# Fitting a nanobody to a toxin surface

A protein surface that mixes acidic side chains, nonpolar patches and exposed backbone poses a chemical problem. Covering its nonpolar atoms is favorable, but each polar group buried along with them loses water and needs a new partner. The target here, a toxin, presented such a surface to a nanobody.

Toxin sequence, possibly a single domain: MGFEWDENKRQKNLQRHGIDFESAKEIWQGTVLEVPSHHSDPGEERILAVGQIEGRFITVVFTFRGNNRRIISARAARQNEKENYQKEVG

Starting nanobody: EVQLVESGGGLVQPGGSLTLSCAASGFTISSYFMAWYRQAPGKKRELVAGIFISGYTYYMDSVKGRFTISRDNAKNSVYLQMNSLRAEDTAVYYCAASNTIRSAGSPSRDYWGQGTLVTVSS

All structures and outcomes below were predicted computationally, and none was tested by experiment. Residues are numbered sequentially along each chain, not by an antibody scheme. Target residues are always marked as the toxin's, and all others belong to the binder. Each candidate was made from the parent, the best design up to that point. The first parent was the starting nanobody, which could not be placed reliably on the toxin.

1. F52→W/R102→F ranked worse than the parent. The edits enlarged an aromatic ring in CDR2 and exchanged a positive charge for a ring in CDR3. Neither design had a dependable binding position, so contacts could not explain the result.

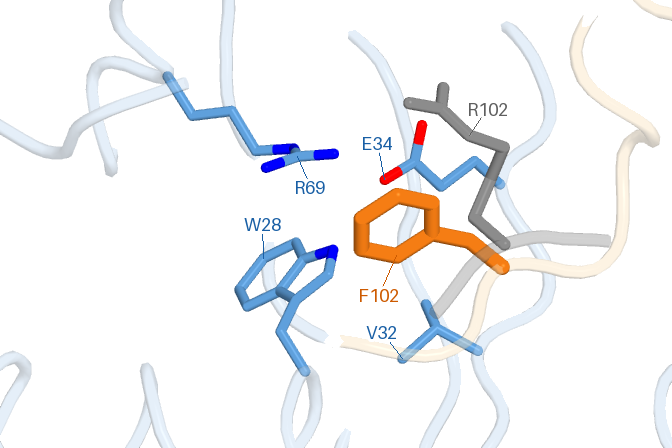
Binder edit R102→F near toxin W28, V32, E34 and R69, with the old side chain gray, the new one orange and toxin residues blue. Dashes in these pictures mark polar contacts in a single prediction; the discussion ignores those that don't recur across predictions.

2. Y58→Q/I101→V ranked better and became the parent. The nanobody now took a defined position, with V101 in CDR3 resting against toxin helix residues E88 and V89, while Q58 in CDR2 had no consistent partner. The smaller valine may have fitted the helix more easily, although removing the tyrosine could also have helped.

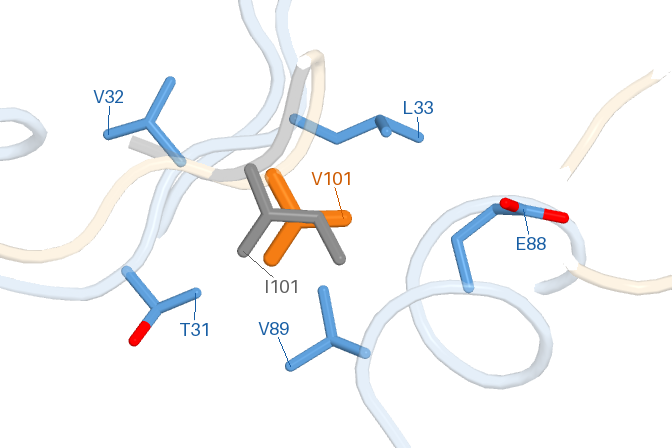
Binder edit I101→V beside toxin T31, V32, L33, E88 and V89.

3. The single edit S108→R ranked better and was carried forward. Serine at this CDR3 position had made no lasting contact, whereas arginine lay against toxin F64. Its length and flat guanidinium group probably let it cover an aromatic ring beyond serine's reach.

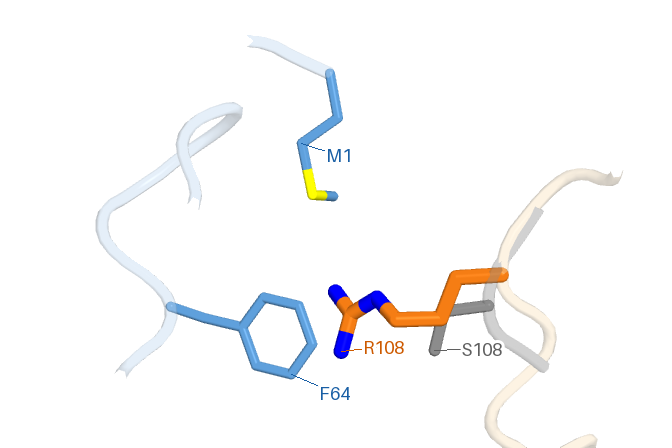
Binder edit S108→R with toxin M1 and F64.

4. With V101→I/R108→G, the candidate ranked worse and was dropped. Isoleucine only grazed toxin T31, V32, L33 and E88, where valine had nestled against the helix, and glycine gave up toxin F64. Either loss could have mattered. Contacts also shifted elsewhere, including a new backbone hydrogen bond from A104 to toxin W28, but evidently did not compensate.

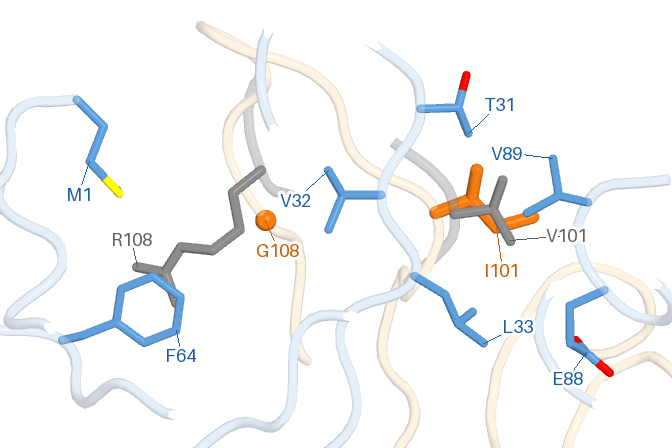
Binder edits V101→I/R108→G among toxin M1, T31, V32, L33, F64, E88 and V89.

5. F52→N/R102→N ranked about level with the parent, which stayed. N52 lost the ring's contact with toxin V35 but hydrogen-bonded to toxin E88. N102 kept the backbone hydrogen bond to toxin V32 and replaced a salt bridge to toxin E34 with a hydrogen bond. It also removed a positive charge from beside toxin R69, while R108 picked up a salt bridge to toxin E34. Gains and losses seemed to cancel.

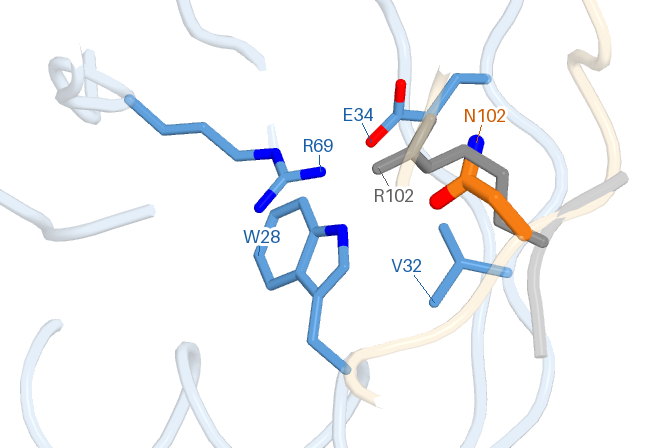
Binder edit R102→N near toxin W28, V32, E34 and R69.

6. F33→L/S54→H/Q58→H ranked far worse and was discarded. In the parent, F33 in CDR1 lay against toxin P36, S54 hydrogen-bonded to toxin E88, and Q58 had come to bond with toxin H38. With these changed together, the nanobody no longer had a reliable placement, and no single edit could be blamed.

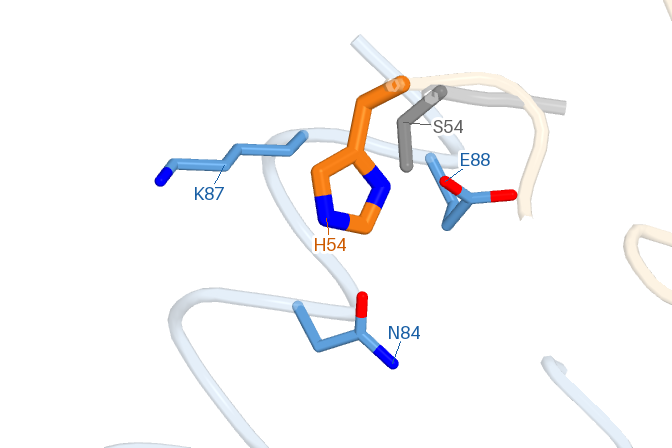
Binder edit S54→H beside toxin N84, K87 and E88.

7. T100→V/A104→P ranked far better, giving a new parent. V100 preserved the backbone hydrogen bond to toxin E34, while its packing moved from toxin E34 and V35 to toxin L33 and E34. P104 kept alanine's contact with toxin Q29 and added toxin G30. Valine suits a nonpolar strand surface and proline can stiffen a loop, so either CDR3 edit might have contributed.

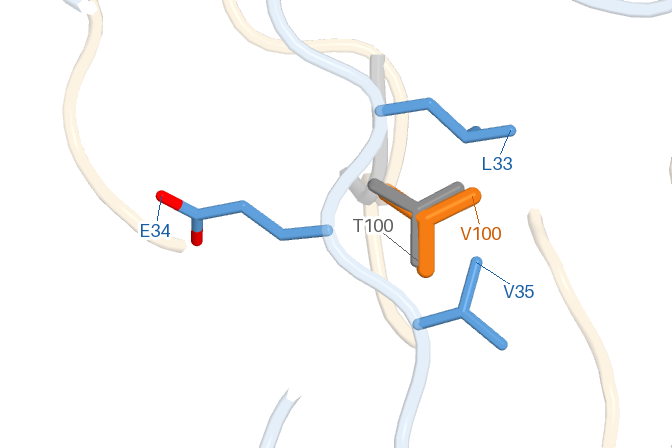
Binder edit T100→V alongside toxin L33, E34 and V35.

8. The candidate carrying F52→W/R102→Y ranked far worse and was set aside. W52 additionally reached toxin P36, and Y102 leaned on toxin W28 and V32 with its backbone bond intact. However, the salt bridge from position 102 to toxin E34 vanished, as did the packing of V100 against toxin E34 and of V101 against toxin E88. The bulky rings may have pushed CDR3 out of its close fit.

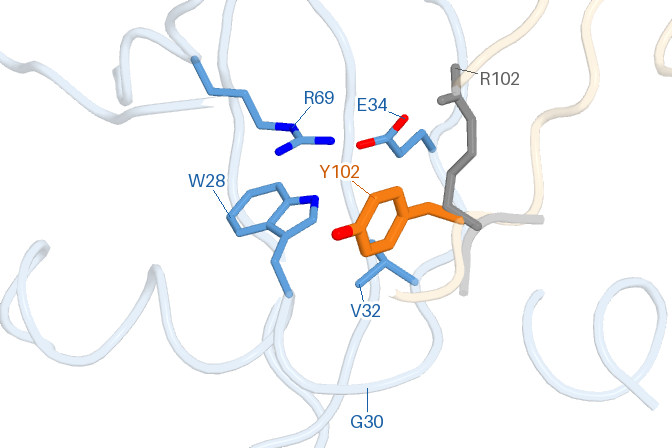
Binder edit R102→Y with toxin W28, G30, V32, E34 and R69.

9. Q58→S/S103→T ranked better, and both edits were kept. Glutamine had been bonding to the backbone of toxin P36. Serine bonded to toxin H38 instead, and framework residue L47 gained a backbone hydrogen bond to that histidine. T103, like the serine before it, only brushed the surface. A closer fit around the histidine was a plausible cause, though the edits were not separated.

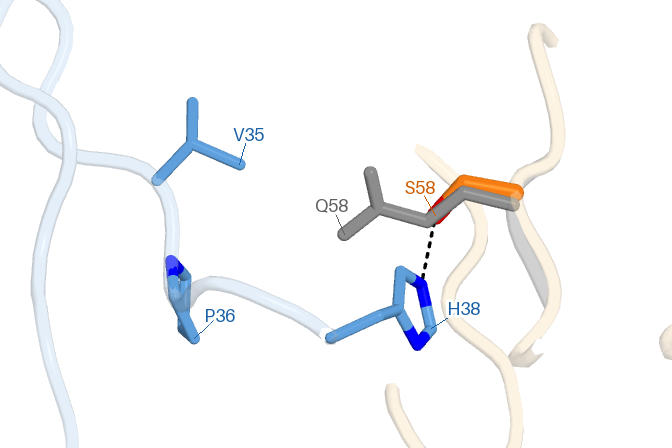
Binder edit Q58→S near toxin V35, P36 and H38.

10. I53→W/R108→K ranked worse, leaving the parent in place. Lysine still met toxin F64 but lacked the salt bridge that arginine now made to toxin E34. W53 engaged toxin E88 closely, yet S54 lost its backbone bond to that glutamate and V101 lost its packing there. Tryptophan may merely have displaced its neighbors' interactions.

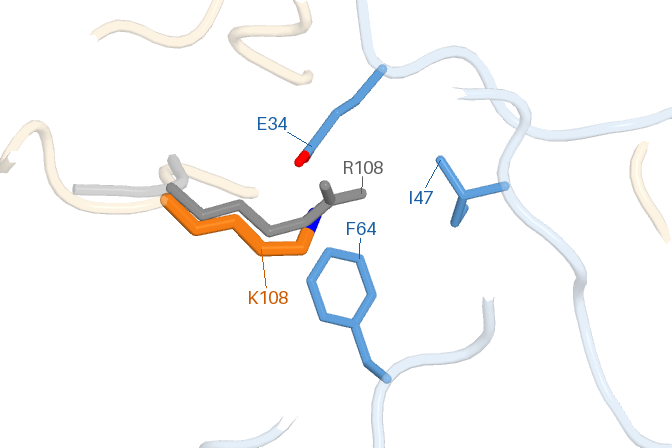
Binder edit R108→K beside toxin E34, I47 and F64.

11. F52→Q/S54→H left the ranking essentially unchanged and was not adopted. Q52 traded contact with toxin V35 for a hydrogen bond to toxin N84. H54 retained serine's bonds to toxin E88 and also reached toxin K87. The helix appeared to accept these polar partners without preferring them.

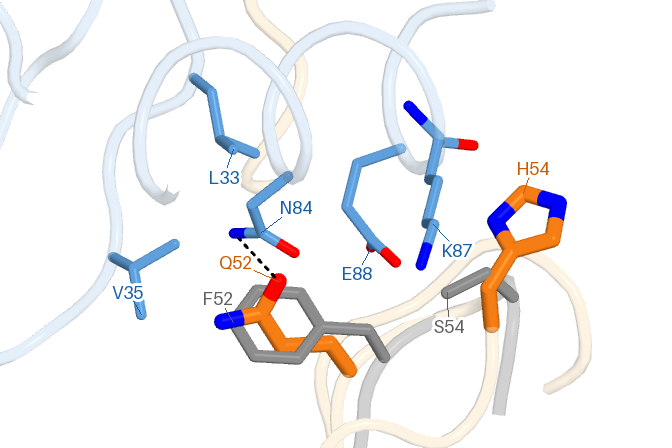
Binder edits F52→Q/S54→H among toxin L33, V35, N84, K87 and E88.

12. S98→I/R102→L/D110→E ranked better and supplied the next parent. L102 kept the backbone bond to toxin V32 and still lay against toxin E34, giving up the salt bridge but also the like charge near toxin R69. A neutral side chain may have suited this spot between opposite charges. I98 only skimmed toxin P36, and position 110 had no stable contact before or after, but their contributions could not be excluded.

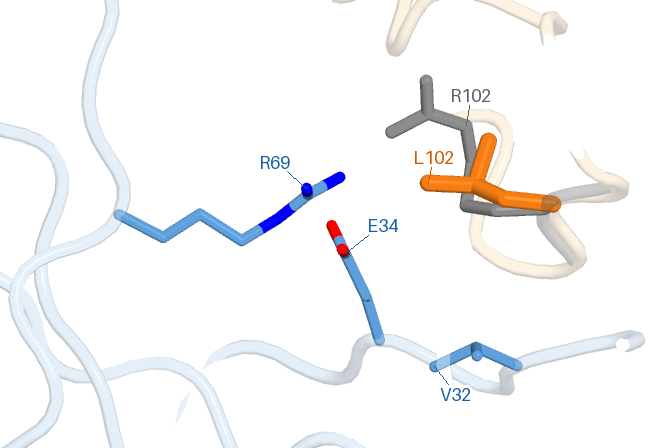
Binder edit R102→L with toxin V32, E34 and R69.

13. After V101→I/R108→Y, the design ranked far worse and was rejected. Isoleucine retained valine's contacts with toxin E88 and V89. Tyrosine covered toxin F64 but could not form the salt bridge to toxin E34, and F52 slipped away from toxin N84. Losing the charge was a likely cost, especially with position 102 now neutral, although the larger isoleucine may have added to it.

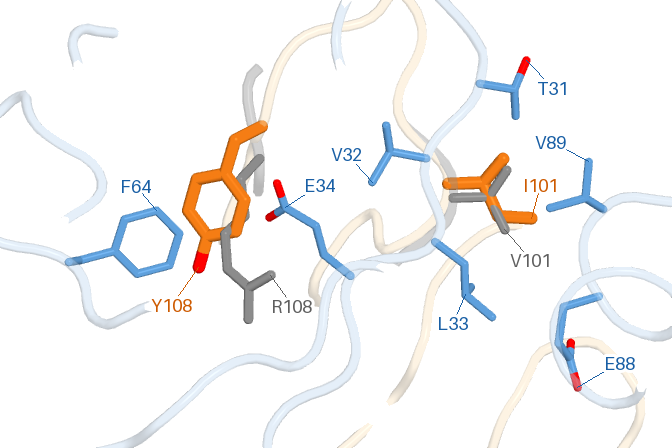
Binder edits V101→I/R108→Y near toxin T31, V32, L33, E34, F64, E88 and V89.

14. I53→P ranked about the same, so isoleucine stayed. Proline, which has no amide hydrogen, lost the backbone bond to toxin E88 and made only glancing contact with it, while F52 parted from toxin N84. These interactions seemed dispensable, perhaps because S54 still held the glutamate.

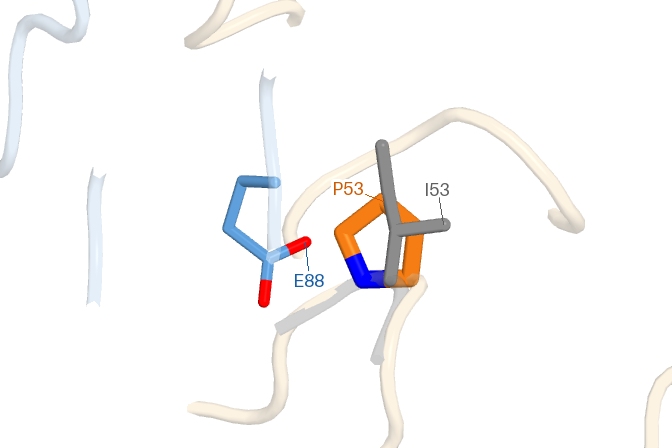
Binder edit I53→P beside toxin E88.

15. T103→D made no real difference to the ranking and was not kept. Threonine had lightly touched toxin G30 and T31, while aspartate hydrogen-bonded to toxin T31. The new bond may only have repaid the cost of taking water from a carboxylate.

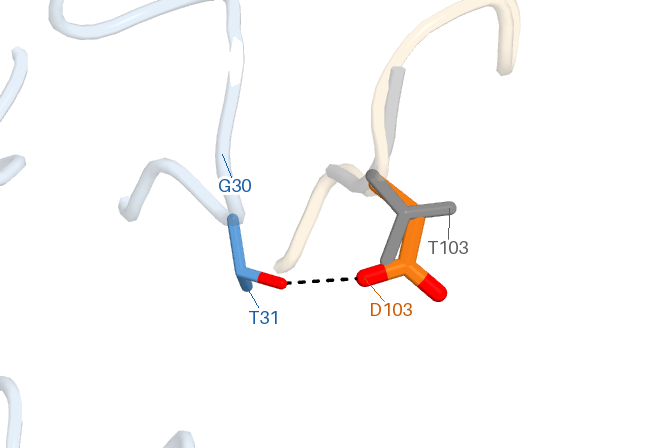
Binder edit T103→D with toxin G30 and T31.

16. F33→A/V101→F ranked far worse, and the parent stood. Alanine no longer reached toxin P36. F101 added toxin L33 to its helix contacts, but L47 lost its bond to toxin H38 and F52 its contact with toxin N84. Removing a ring in one place and inserting one in another may have tilted the nanobody.

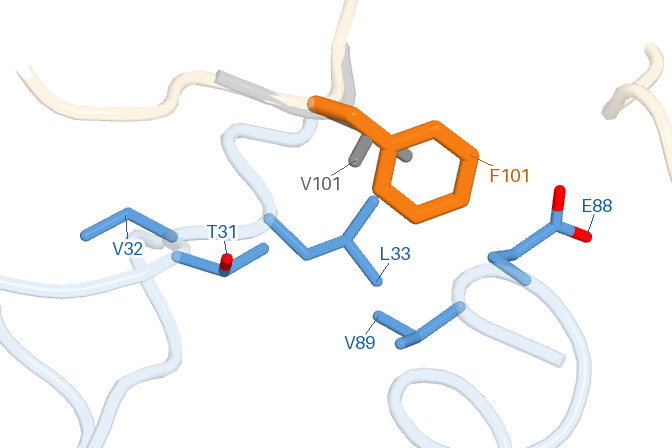
Binder edit V101→F among toxin T31, V32, L33, E88 and V89.

17. V100→T ranked on a par with the parent, which kept its valine. Threonine lost contact with toxin L33 but maintained both the packing and the backbone bond at toxin E34. This suggested that P104 had supplied much of the gain in candidate 7, although other positions had changed since then.

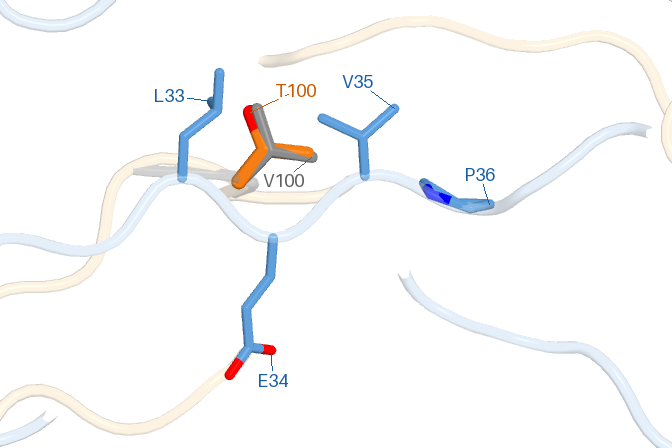
Binder edit V100→T alongside toxin L33, E34, V35 and P36.

18. V100→R/E110→V ranked far worse and was not carried forward. R100 kept the backbone bond to toxin E34 and the contact with toxin L33, but no longer packed against the glutamate. Neither residue at 110 engaged the toxin steadily. These modest contact changes did not explain so large a drop.

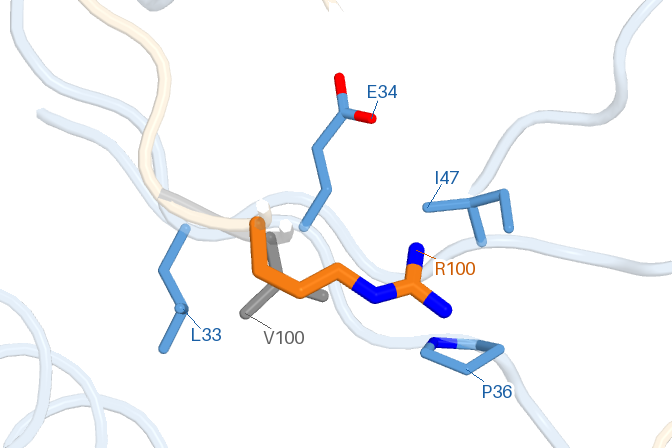
Binder edit V100→R near toxin L33, E34, P36 and I47.

The best design overall was candidate 12, which ranked far better than the start and had a confidently predicted interface. Relative to the start, it carried Y58→S/S98→I/T100→V/I101→V/R102→L/S103→T/A104→P/S108→R/D110→E.

Final nanobody: EVQLVESGGGLVQPGGSLTLSCAASGFTISSYFMAWYRQAPGKKRELVAGIFISGYTSYMDSVKGRFTISRDNAKNSVYLQMNSLRAEDTAVYYCAAINVVLTPGSPRREYWGQGTLVTVSS

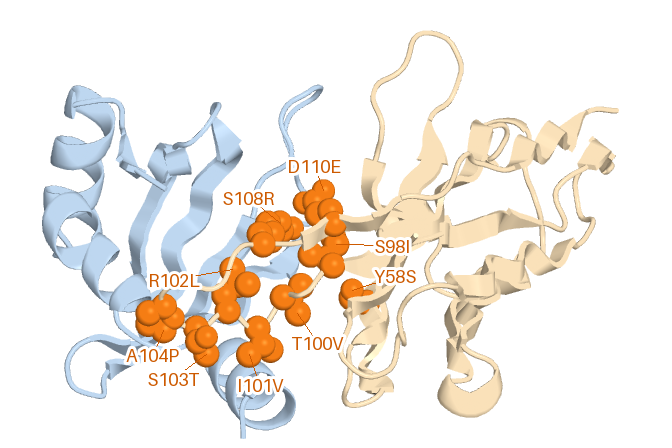
The final complex, with the toxin pale blue, the binder pale orange and side chains that differ from the start as orange spheres.

The predictions favored a binder whose CDR3 paired with the toxin's strand, backbone to backbone, from positions 100 and 102 to toxin E34 and V32. A small branched residue, valine or threonine, suited position 100. The preferred design also had valine at 101 against the helix, leucine at 102 and proline at 104. Arginine at 108 had the clearest support, having helped as a lone edit, and it alone among the residues tried there both covered toxin F64 and paired with toxin E34.

Around that core, the favored design placed F33 against toxin P36, F52 across toxin V35, N84 and E88, and hydrogen-bonding serines at 54 and 58 beside toxin E88 and H38, respectively. Unedited framework residues Y37, K44, L47 and M60 met the toxin loop running from H38 to E45. Positions 52, 53, 54 and 103 tolerated some substitution, but extra hydrogen bonds there brought no clear gain.

The predictions disfavored designs that shrank F33, replaced R108, enlarged V101, put arginine at 100, or introduced tryptophan at 52 or 53 or an aromatic ring at 102. Each of those edits came with others, so the individual warnings remained inferences. Taken together, they favored compact side chains along the strand and helix, with a long, positively charged one at 108.